Substitutions in an antibody Fv against ribosomal protein L29

The target was the 50S ribosomal protein L29 from Desulforamulus, or possibly one domain of it. The site was a helical surface on which hydrophobic side chains lay among charged ones, and the binder was an antibody Fv. All structures and changes in binding came from computation, and none from measurement.

Target sequence: MSLTSEELREAMFRTRLEVFELMYQLRITTDPLERKSIKIRIKTLQRLHYWQIRQLQHLEEQECPLNK

Starting Fv: VH: QVQLKESGPGLVAPSQSLSITCTVSGFSLRFYFFHWVRQPPGKGLEWLGVIPSPDRTYYNSALMSRVSISKDNSKSQVFLKMKSLQTDDTAMYYCARDDLDSEGFRFTFEYWGQGTSVTVSS VL: QAVVTQESALTTSPGETVTLTCRSSTGAITTDNHPNWVQEKPDHLFTGLIGGTSDRLPGVPARFSGSLIGDKAALTITGAQTEDEAIYFCALATFNNIVFGGGTKLTVL

Modelled complex:
């Protein structure tokens, strides 16, 4: 099953939204263990976001191969 | 190409409410966060809030009781509403697109509208 | 409440390097504040330059760079051009707000 660029952008948007909400939670969270848990989740989603960016670039290059 | 255009009432009486519409074109509204920012005459910029999704909004804490932001993906529009206006709410009002496409999901103010002038006067 | 402070005005000449700074009343600026730089040209023409401390936004000339210098965020224009005459705002994420500085008016003579 292949993703369209629109489907991938939707997945990227959901990833961005979760990180934004976690960063907001981190700003109001004082418990050190909870803060550490939130930071770990943020880093995990950042890695996913980097992977998603690369996949989008590859997909859009396939859709317009004349642009090297 | 990417365009944002604000439209609002121009003149508003004190204690009344403000509604401003940001109409976008050249991109799909649903994939982006949008900020509202104002600039009083001769002064700097003041952030009003951001709308990440239709059911999530975040506001400047000093203004949050008076400000509401919403968006309608089907109309390509983002809305700002403010209540209980006073003369110090006189400003240029701007919408700005946030792409959040870099590491750390940093906020950005990538593309801005031309702004709409709102004067609050009796 | 966080106060974000910028130089009120700076003057430079074409070809010179100029650095604008941004300071927070709450302490040292870090990448967690996500410093942004925005340019205002006449007739309320706003354009984003830098996001997330140092990320140049699409279409922004390479002469613009963002960084952290000591406790401050900085915008450096390497080889300023007359078209760079504008007002430059920084914006920082703080606890429950995004806060703009007062803006720096850059004159290029």
């Amino acid at each position: 099953m292949s993703l369209t660029s629109e489907e991938l952008r939707e997945a990227m948007f959901r990833t961005r939204l979760e990180v934004f909400e976690l960063m907001y939670q981190l700003r109001i969270t004082t418990d050190p263990l909870e803060r550490k848990s939130i930071k770990i989740r943020i880093k995990t989603l950042q890695r996913l976001h980097y992977w998603q960016i690369r996949q989008l670039q590859h997909l859009e290059e396939q859709e317009c191969p004349l642009n090297k | 190409q990417v365009q944002l255009k604000e439209s609002g009432p121009g003149l508003v009486a004190p204690s009344q409410s403000l509604s401003i519409t940001c109409t976008v074109s050249g991109f799909s509204l649903r994939f982006y966060f949008f900020h509202w920012v104002r600039q009083p005459p001769g002064k700097g910029l003041e952030w009003l809030g951001v709308i990440p999704s239709p059911d999530r909004t975040y506001y400047n804490s000093a203004l949050m009781s008076r400000v509401s932001i919403s968006k309608d993906n089907s109309k390509s529009q983002v809305f700002l509403k403010m209540k209980s206006l006073q003369t110090d709410d006189t400003a240029m009002y701007y919408c700005a697109r946030d792409d959040l496409d870099s590491e750390g999901f940093r906020f950005t103010f990538e593309y801005w509208g031309q702004g709409t002038s709102v004067t609050v006067s009796s | 409440q966080a106060v974000v402070t910028q130089e009120s005005a700076l003057t430079t000449s074409p070809g010179e390097t100029v650095t604008l700074t941004c300071r927070s009343s709450t302490g040292a600026i870090t990448t967690d504040n996500h410093p942004n730089w925005v340019q205002e040209k006449p007739d309320h023409l706003f354009t984003g330059l830098i996001g997330g401390t140092s990320d140049r936004l699409p279409g922004v000339p390479a002469r613009f760079s963002g960084s952290l210098i000591g406790d401050k965020a900085a915008l450096t224009i390497t080889g300023a051009q007359t078209e760079d005459e504008a007002i430059y705002f920084c914006a920082l994420a703080t606890f429950n707000n995004i806060v703009f500085g007062g803006g720096t008016k850059l004159t290029v003579l």

Numbering ran sequentially along each chain, without an antibody numbering scheme. One stretch of the target presented Glu6, Arg9 and Glu10, then Phe13, Arg16, Leu17 and Phe20, then Glu21, Met23 and Tyr24. Another contributed residues from Gln46 to Glu60. Each step was compared with the reference, the best design up to that point, beginning with the starting Fv.

The first step was heavy-chain R56Y+L100Y. Arg56, in CDR-H2, had formed a salt bridge with target Glu21, and Leu100, in CDR-H3, had rested against target Arg16. The pair was predicted to bind worse. No reliable pose emerged, so neither tyrosine's contacts could be read, and this step alone could not divide the blame.

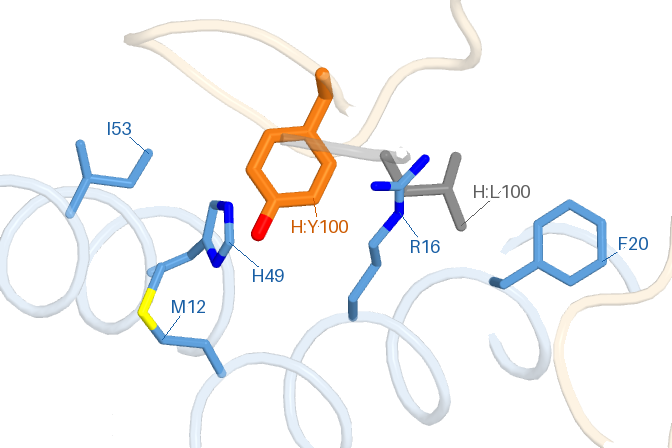
Heavy-chain L100Y near target Met12, Arg16, Phe20, His49 and Ile53, with the old side chain gray, the new one orange and target residues blue. The close-ups each come from a single predicted structure, whose polar contacts are dashed; a bond that most other predictions lack is treated as absent in the text.

Heavy-chain L100S then changed only the leucine that lay against target Arg16. Predicted binding was essentially unchanged. Serine still touched Arg16, and heavy-chain Asp101 gained a salt bridge with target Arg9. The leucine's bulk seemed dispensable in this setting, or else the new bridge made up for it.

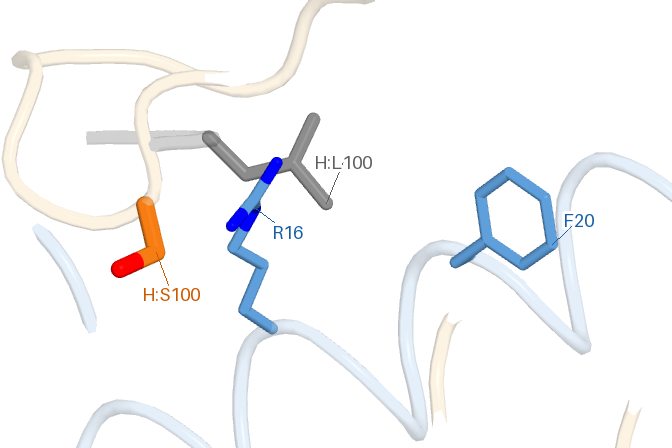
Heavy-chain L100S with target Arg16 and Phe20.

Next, heavy-chain R56Y on its own replaced the arginine paired with target Glu21. This was predicted to destabilize the complex. The pose was again uncertain, but tyrosine cannot supply a positive charge, so losing the salt bridge was a likely cause. This substitution could have accounted for the first result too.

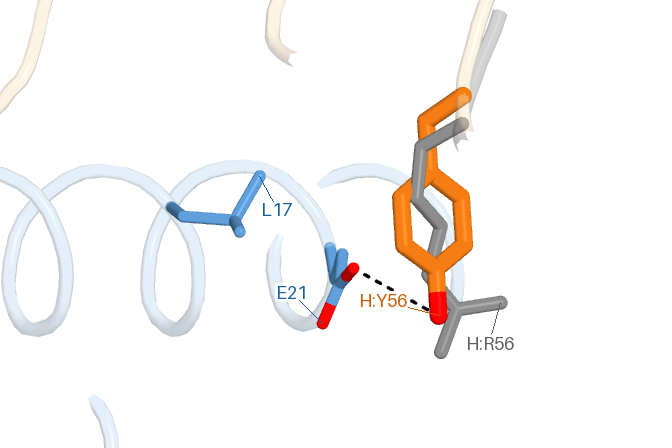
Heavy-chain R56Y with target Leu17 and Glu21.

Heavy-chain S53W+F105V altered two loops. Ser53, in CDR-H2, had grazed target Phe13 and Leu17, while Phe105, in CDR-H3, had packed against target Thr15, Arg16, Val19, Gln46 and His49. Predicted binding was reduced, and the complex could not be modelled with confidence. Valine may have left a hollow where the ring had been, or tryptophan may have been too large; neither was tested separately.

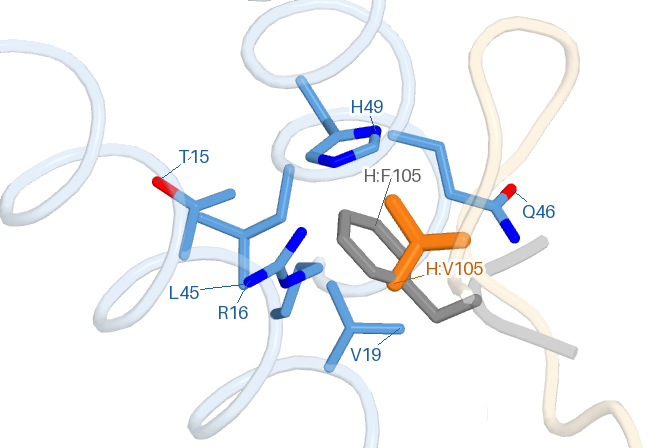
Heavy-chain F105V with target Thr15, Arg16, Val19, Leu45, Gln46 and His49.

In heavy-chain F31R+E103R, the CDR-H1 phenylalanine had lain across target Glu6, Arg9 and Glu10, and the CDR-H3 glutamate had only brushed target Tyr50. The variant was predicted to bind about as well as the reference. Arg31 formed a salt bridge with Glu6 and packed on Arg9 and Phe13, but it also brought its charge close to that of Arg9. Arg103 found no lasting partner. Attraction and repulsion may have cancelled in this patch of mixed charge.

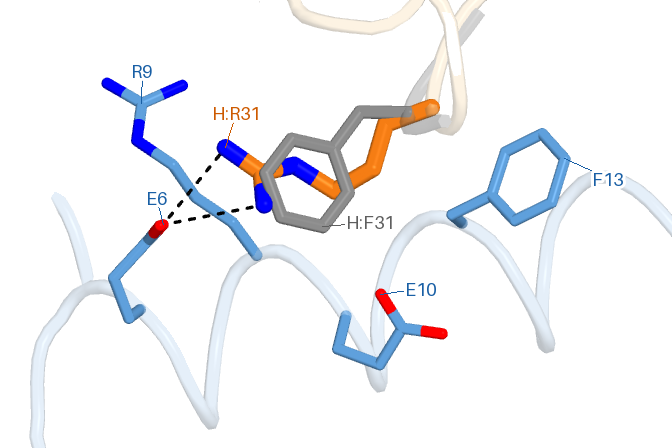
Heavy-chain F31R with target Glu6, Arg9, Glu10 and Phe13.

Light-chain H34M changed a CDR-L1 histidine that had scarcely reached target Met23. It made no real difference to predicted binding. The new methionine did pack against Met23, a reasonable hydrophobic pairing, but that contact apparently added little.

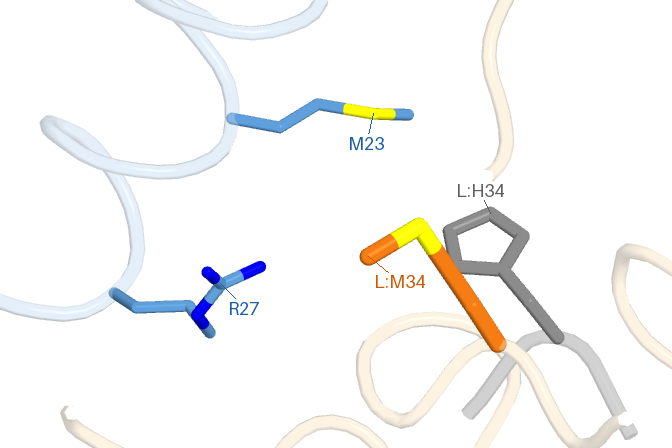
Light-chain H34M with target Met23 and Arg27.

Heavy-chain G104N added a side chain in CDR-H3, where glycine had been in slight contact with target Met23 and Gln46. Predicted binding stayed level. Asparagine touched the same residues just as lightly, suggesting that its amide had found no useful partner.

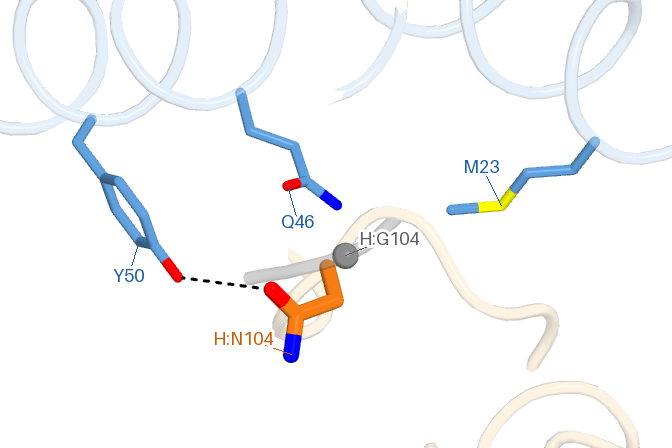
Heavy-chain G104N with target Met23, Gln46 and Tyr50.

Heavy-chain G104M put a longer, hydrophobic residue in place of that same glycine, at the fringe of target Met23 and Gln46. The complex was predicted to be about as stable as before. Methionine made no persistent contact with the target, so the position seemed to tolerate side chains without using them.

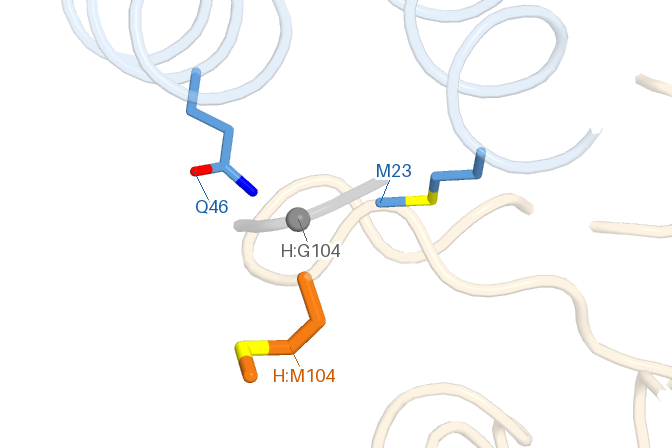
Heavy-chain G104M with target Met23 and Gln46.

Heavy-chain F31K returned to the ring covering target Glu6, Arg9 and Glu10. The lysine variant was predicted to bind worse, and it gave no dependable pose to explain why. Positive charge alone seemed insufficient here despite the nearby glutamates. Lysine lacks the flat face that both phenylalanine and arginine offer, which may have mattered.

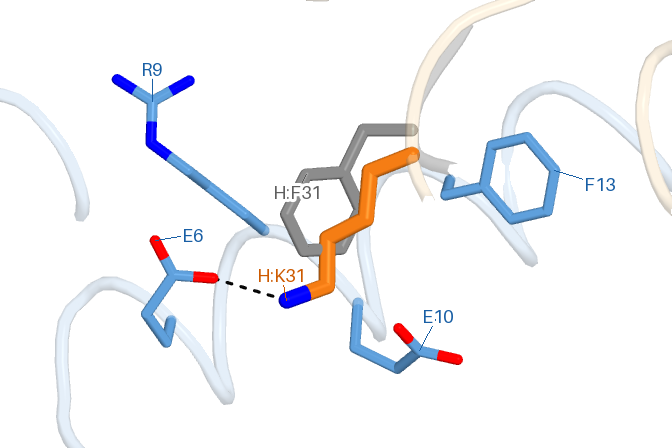
Heavy-chain F31K with target Glu6, Arg9, Glu10 and Phe13.

The next step was heavy-chain P52L+D101R. Pro52, in CDR-H2, had packed on target Leu17 and Phe20, and Asp101, in CDR-H3, had made glancing contact with target His49 and Ile53. Together the substitutions were predicted to stabilize the complex, and this design became the reference.

Leu52 kept the proline's partners. Arg101 formed a salt bridge with target Glu60 and packed on Leu56, although it also came near the like charge of Arg9. Heavy-chain Leu100 shifted from target Arg16 to Arg9 and Phe13 and gained a backbone hydrogen bond to His49, while heavy-chain Tyr58 lost contact with target Phe20. The gain could have come from the new bridge, the resettled loop or a better hydrophobic fit by leucine, since neither substitution was made alone.

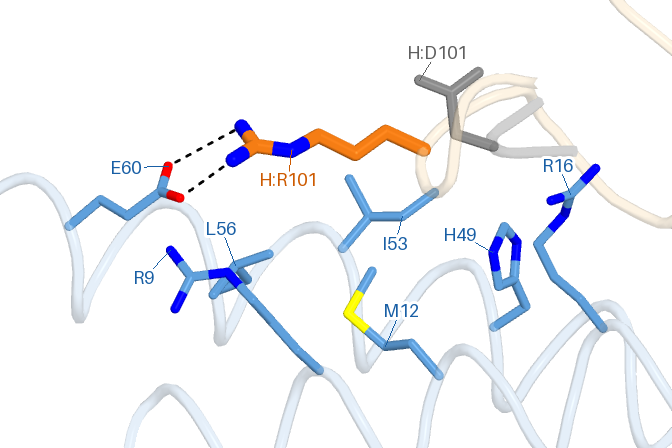
Heavy-chain D101R with target Arg9, Met12, Arg16, His49, Ile53, Leu56 and Glu60.

On this new reference, heavy-chain Y58K replaced a CDR-H2 tyrosine that leaned on target Tyr24. Predicted binding was little changed. Lysine hardly reached Tyr24, and heavy-chain Ser53 lost its packing on target Leu17, so the contact between the tyrosines was probably not a major support.

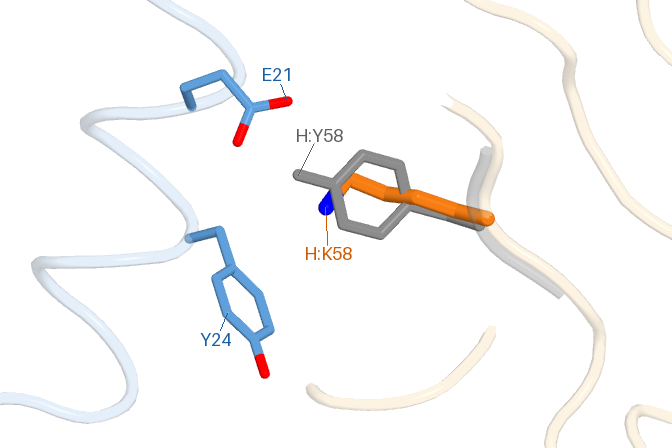
Heavy-chain Y58K with target Glu21 and Tyr24.

Heavy-chain F31W enlarged the ring that now sat on target Arg9 and Glu10. Predicted binding fell. Tryptophan kept those contacts and reached target Phe13, and heavy-chain Tyr58 regained target Phe20. However, heavy-chain Arg30 lost its salt bridge with Glu10, and heavy-chain Ser53 and Phe107 came away from target Leu17 and Phe20, respectively. The larger ring seemed to win local contact at the expense of the surrounding fit.

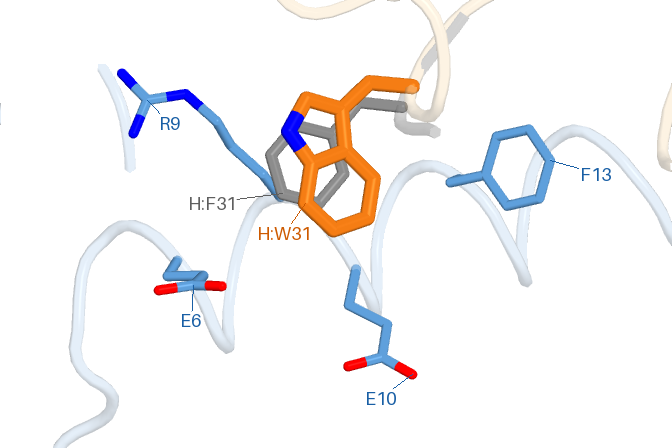
Heavy-chain F31W with target Glu6, Arg9, Glu10 and Phe13.

Heavy-chain L52F exchanged the leucine on target Leu17 and Phe20 for an aromatic residue. It was predicted to destabilize the complex. Phenylalanine touched the same partners, but heavy-chain Ser53 lost Leu17 and heavy-chain Phe107 lost Phe20. The ring was probably too bulky to let its neighbours sit close.

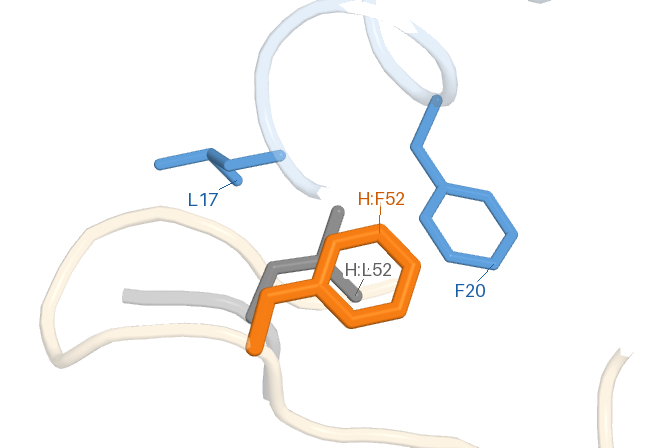
Heavy-chain L52F with target Leu17 and Phe20.

Heavy-chain L52F+S102N combined that replacement of the leucine on target Leu17 and Phe20 with a change at CDR-H3 Ser102, which had skimmed target Arg16 and His49. This design was predicted to bind worse than the reference, with no trustworthy pose. Asparagine evidently did not compensate for the phenylalanine, though its own effect remained unknown.

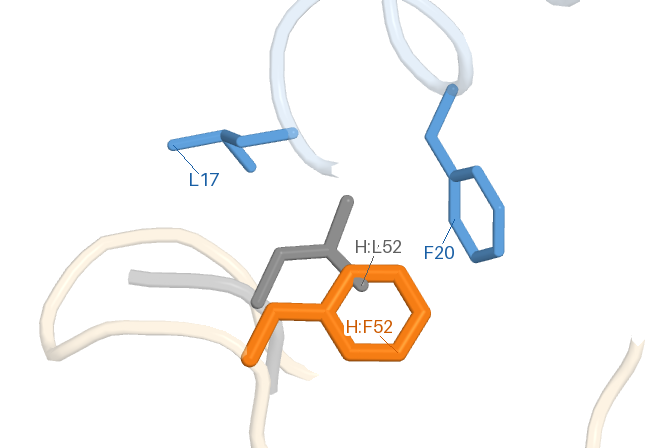
Heavy-chain L52F, from the paired substitution, with target Leu17 and Phe20.

Heavy-chain F31H put a smaller, polar ring in place of the phenylalanine on target Arg9 and Glu10. Predicted binding was improved, and the substitution entered the reference. Histidine packed on Glu6, Arg9 and Glu10 and formed hydrogen bonds with both glutamates. It plausibly suited this patch by keeping a flat face and adding polar partners, without tryptophan's bulk or the full charge of lysine and arginine.

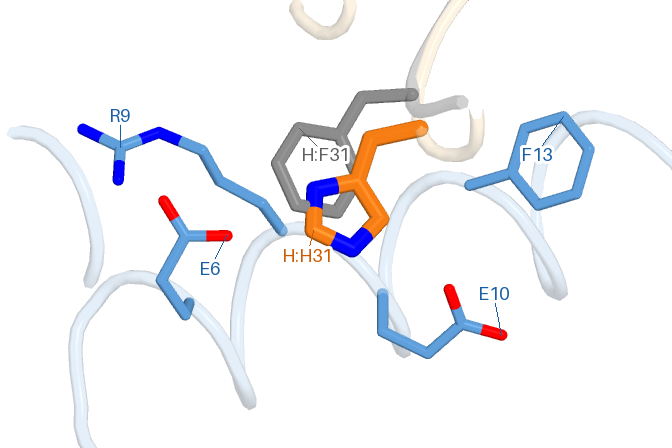
Heavy-chain F31H with target Glu6, Arg9, Glu10 and Phe13.

Then came heavy-chain S28A+D99E. Ser28, in CDR-H1, had lightly touched target Glu6, and Asp99, in CDR-H3, had a backbone hydrogen bond with target Arg16. The pair was predicted to bind better, and both substitutions were carried forward. Ala28 had no stable target contact, Glu99 kept the hydrogen bond, and heavy-chain Glu103 began to pack on target Ile53. A small adjustment of CDR-H3 was possible, but the contacts did not establish the cause or which substitution mattered.

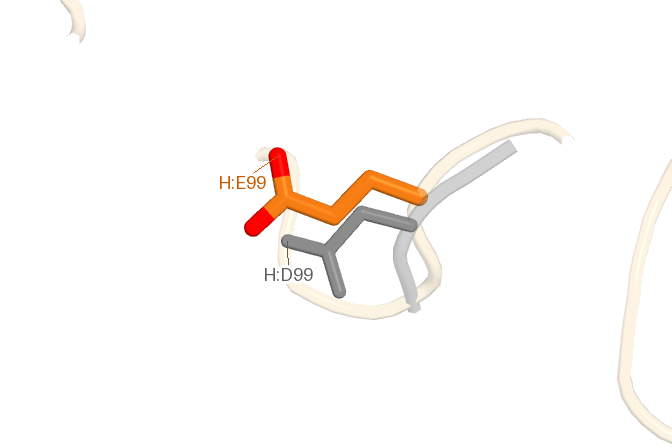
Heavy-chain D99E, with no target residue near enough to be drawn.

Heavy-chain F109L changed a CDR-H3 residue that had no regular contact with the target. The substitution was predicted to stabilize the complex and joined the reference. Leucine also stayed clear of the target, yet heavy-chain Phe105 gained packing on target Met23, and light-chain Phe95 on target Phe20 and Met23. Heavy-chain Arg101 lost target Leu56. The effect was presumably indirect, with a smaller supporting residue letting the loops settle differently.

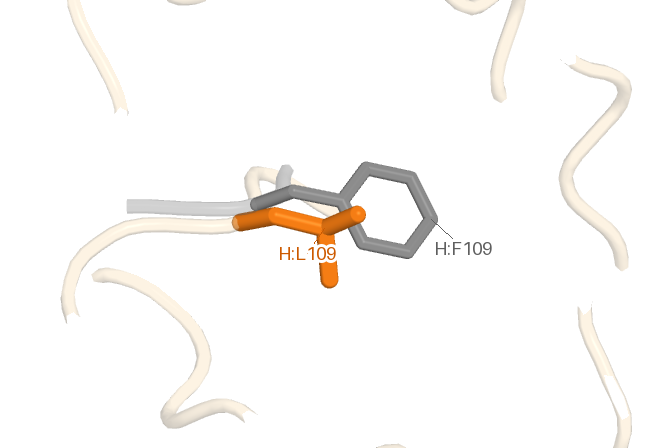
Heavy-chain F109L, with no target residue within drawing range.

That design was the best overall, carrying heavy-chain S28A+F31H+P52L+D99E+D101R+F109L and the original light chain. It was predicted to bind far better than the starting Fv, and its interface was modelled with confidence.

Final Fv: VH: QVQLKESGPGLVAPSQSLSITCTVSGFALRHYFFHWVRQPPGKGLEWLGVILSPDRTYYNSALMSRVSISKDNSKSQVFLKMKSLQTDDTAMYYCARDELRSEGFRFTLEYWGQGTSVTVSS VL: QAVVTQESALTTSPGETVTLTCRSSTGAITTDNHPNWVQEKPDHLFTGLIGGTSDRLPGVPARFSGSLIGDKAALTITGAQTEDEAIYFCALATFNNIVFGGGTKLTVL

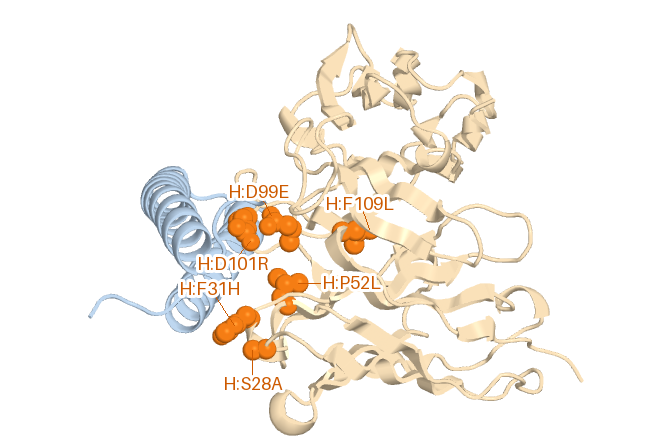
The final complex, with the target pale blue, the binder pale orange and the side chains that differ from the start as orange spheres.

Taken together, the predictions favored hydrophobic packing at the centre of this site. In the final model, heavy-chain Phe33, Leu52, Phe105 and Phe107 and light-chain Phe95 converged on target Phe20, variously reaching Phe13, Leu17, Val19, Met23 and Tyr24 as well. Heavy-chain Leu100 covered target Arg9, Met12 and Phe13. Heavy-chain position 52 did better with leucine than phenylalanine, and the supporting position 109 did too.

Around that centre, the predictions favored matched polar partners. These were heavy-chain Arg30 for target Glu10, Arg56 for Glu21 and Arg101 for Glu60, with heavy-chain Asp98 and the Glu99 backbone meeting target Arg16. At heavy-chain position 31, facing target Glu6, Arg9 and Glu10, they favored a compact ring able to form hydrogen bonds.

The predictions argued against lysine or tryptophan at heavy-chain position 31, phenylalanine at 52, tyrosine in place of Arg56, and the combination S53W+F105V. The substitutions tried at heavy-chain 58 and 104 and light-chain 34 offered little. Above all, they favored side chains that fitted their own patch while leaving their neighbours in contact with the target.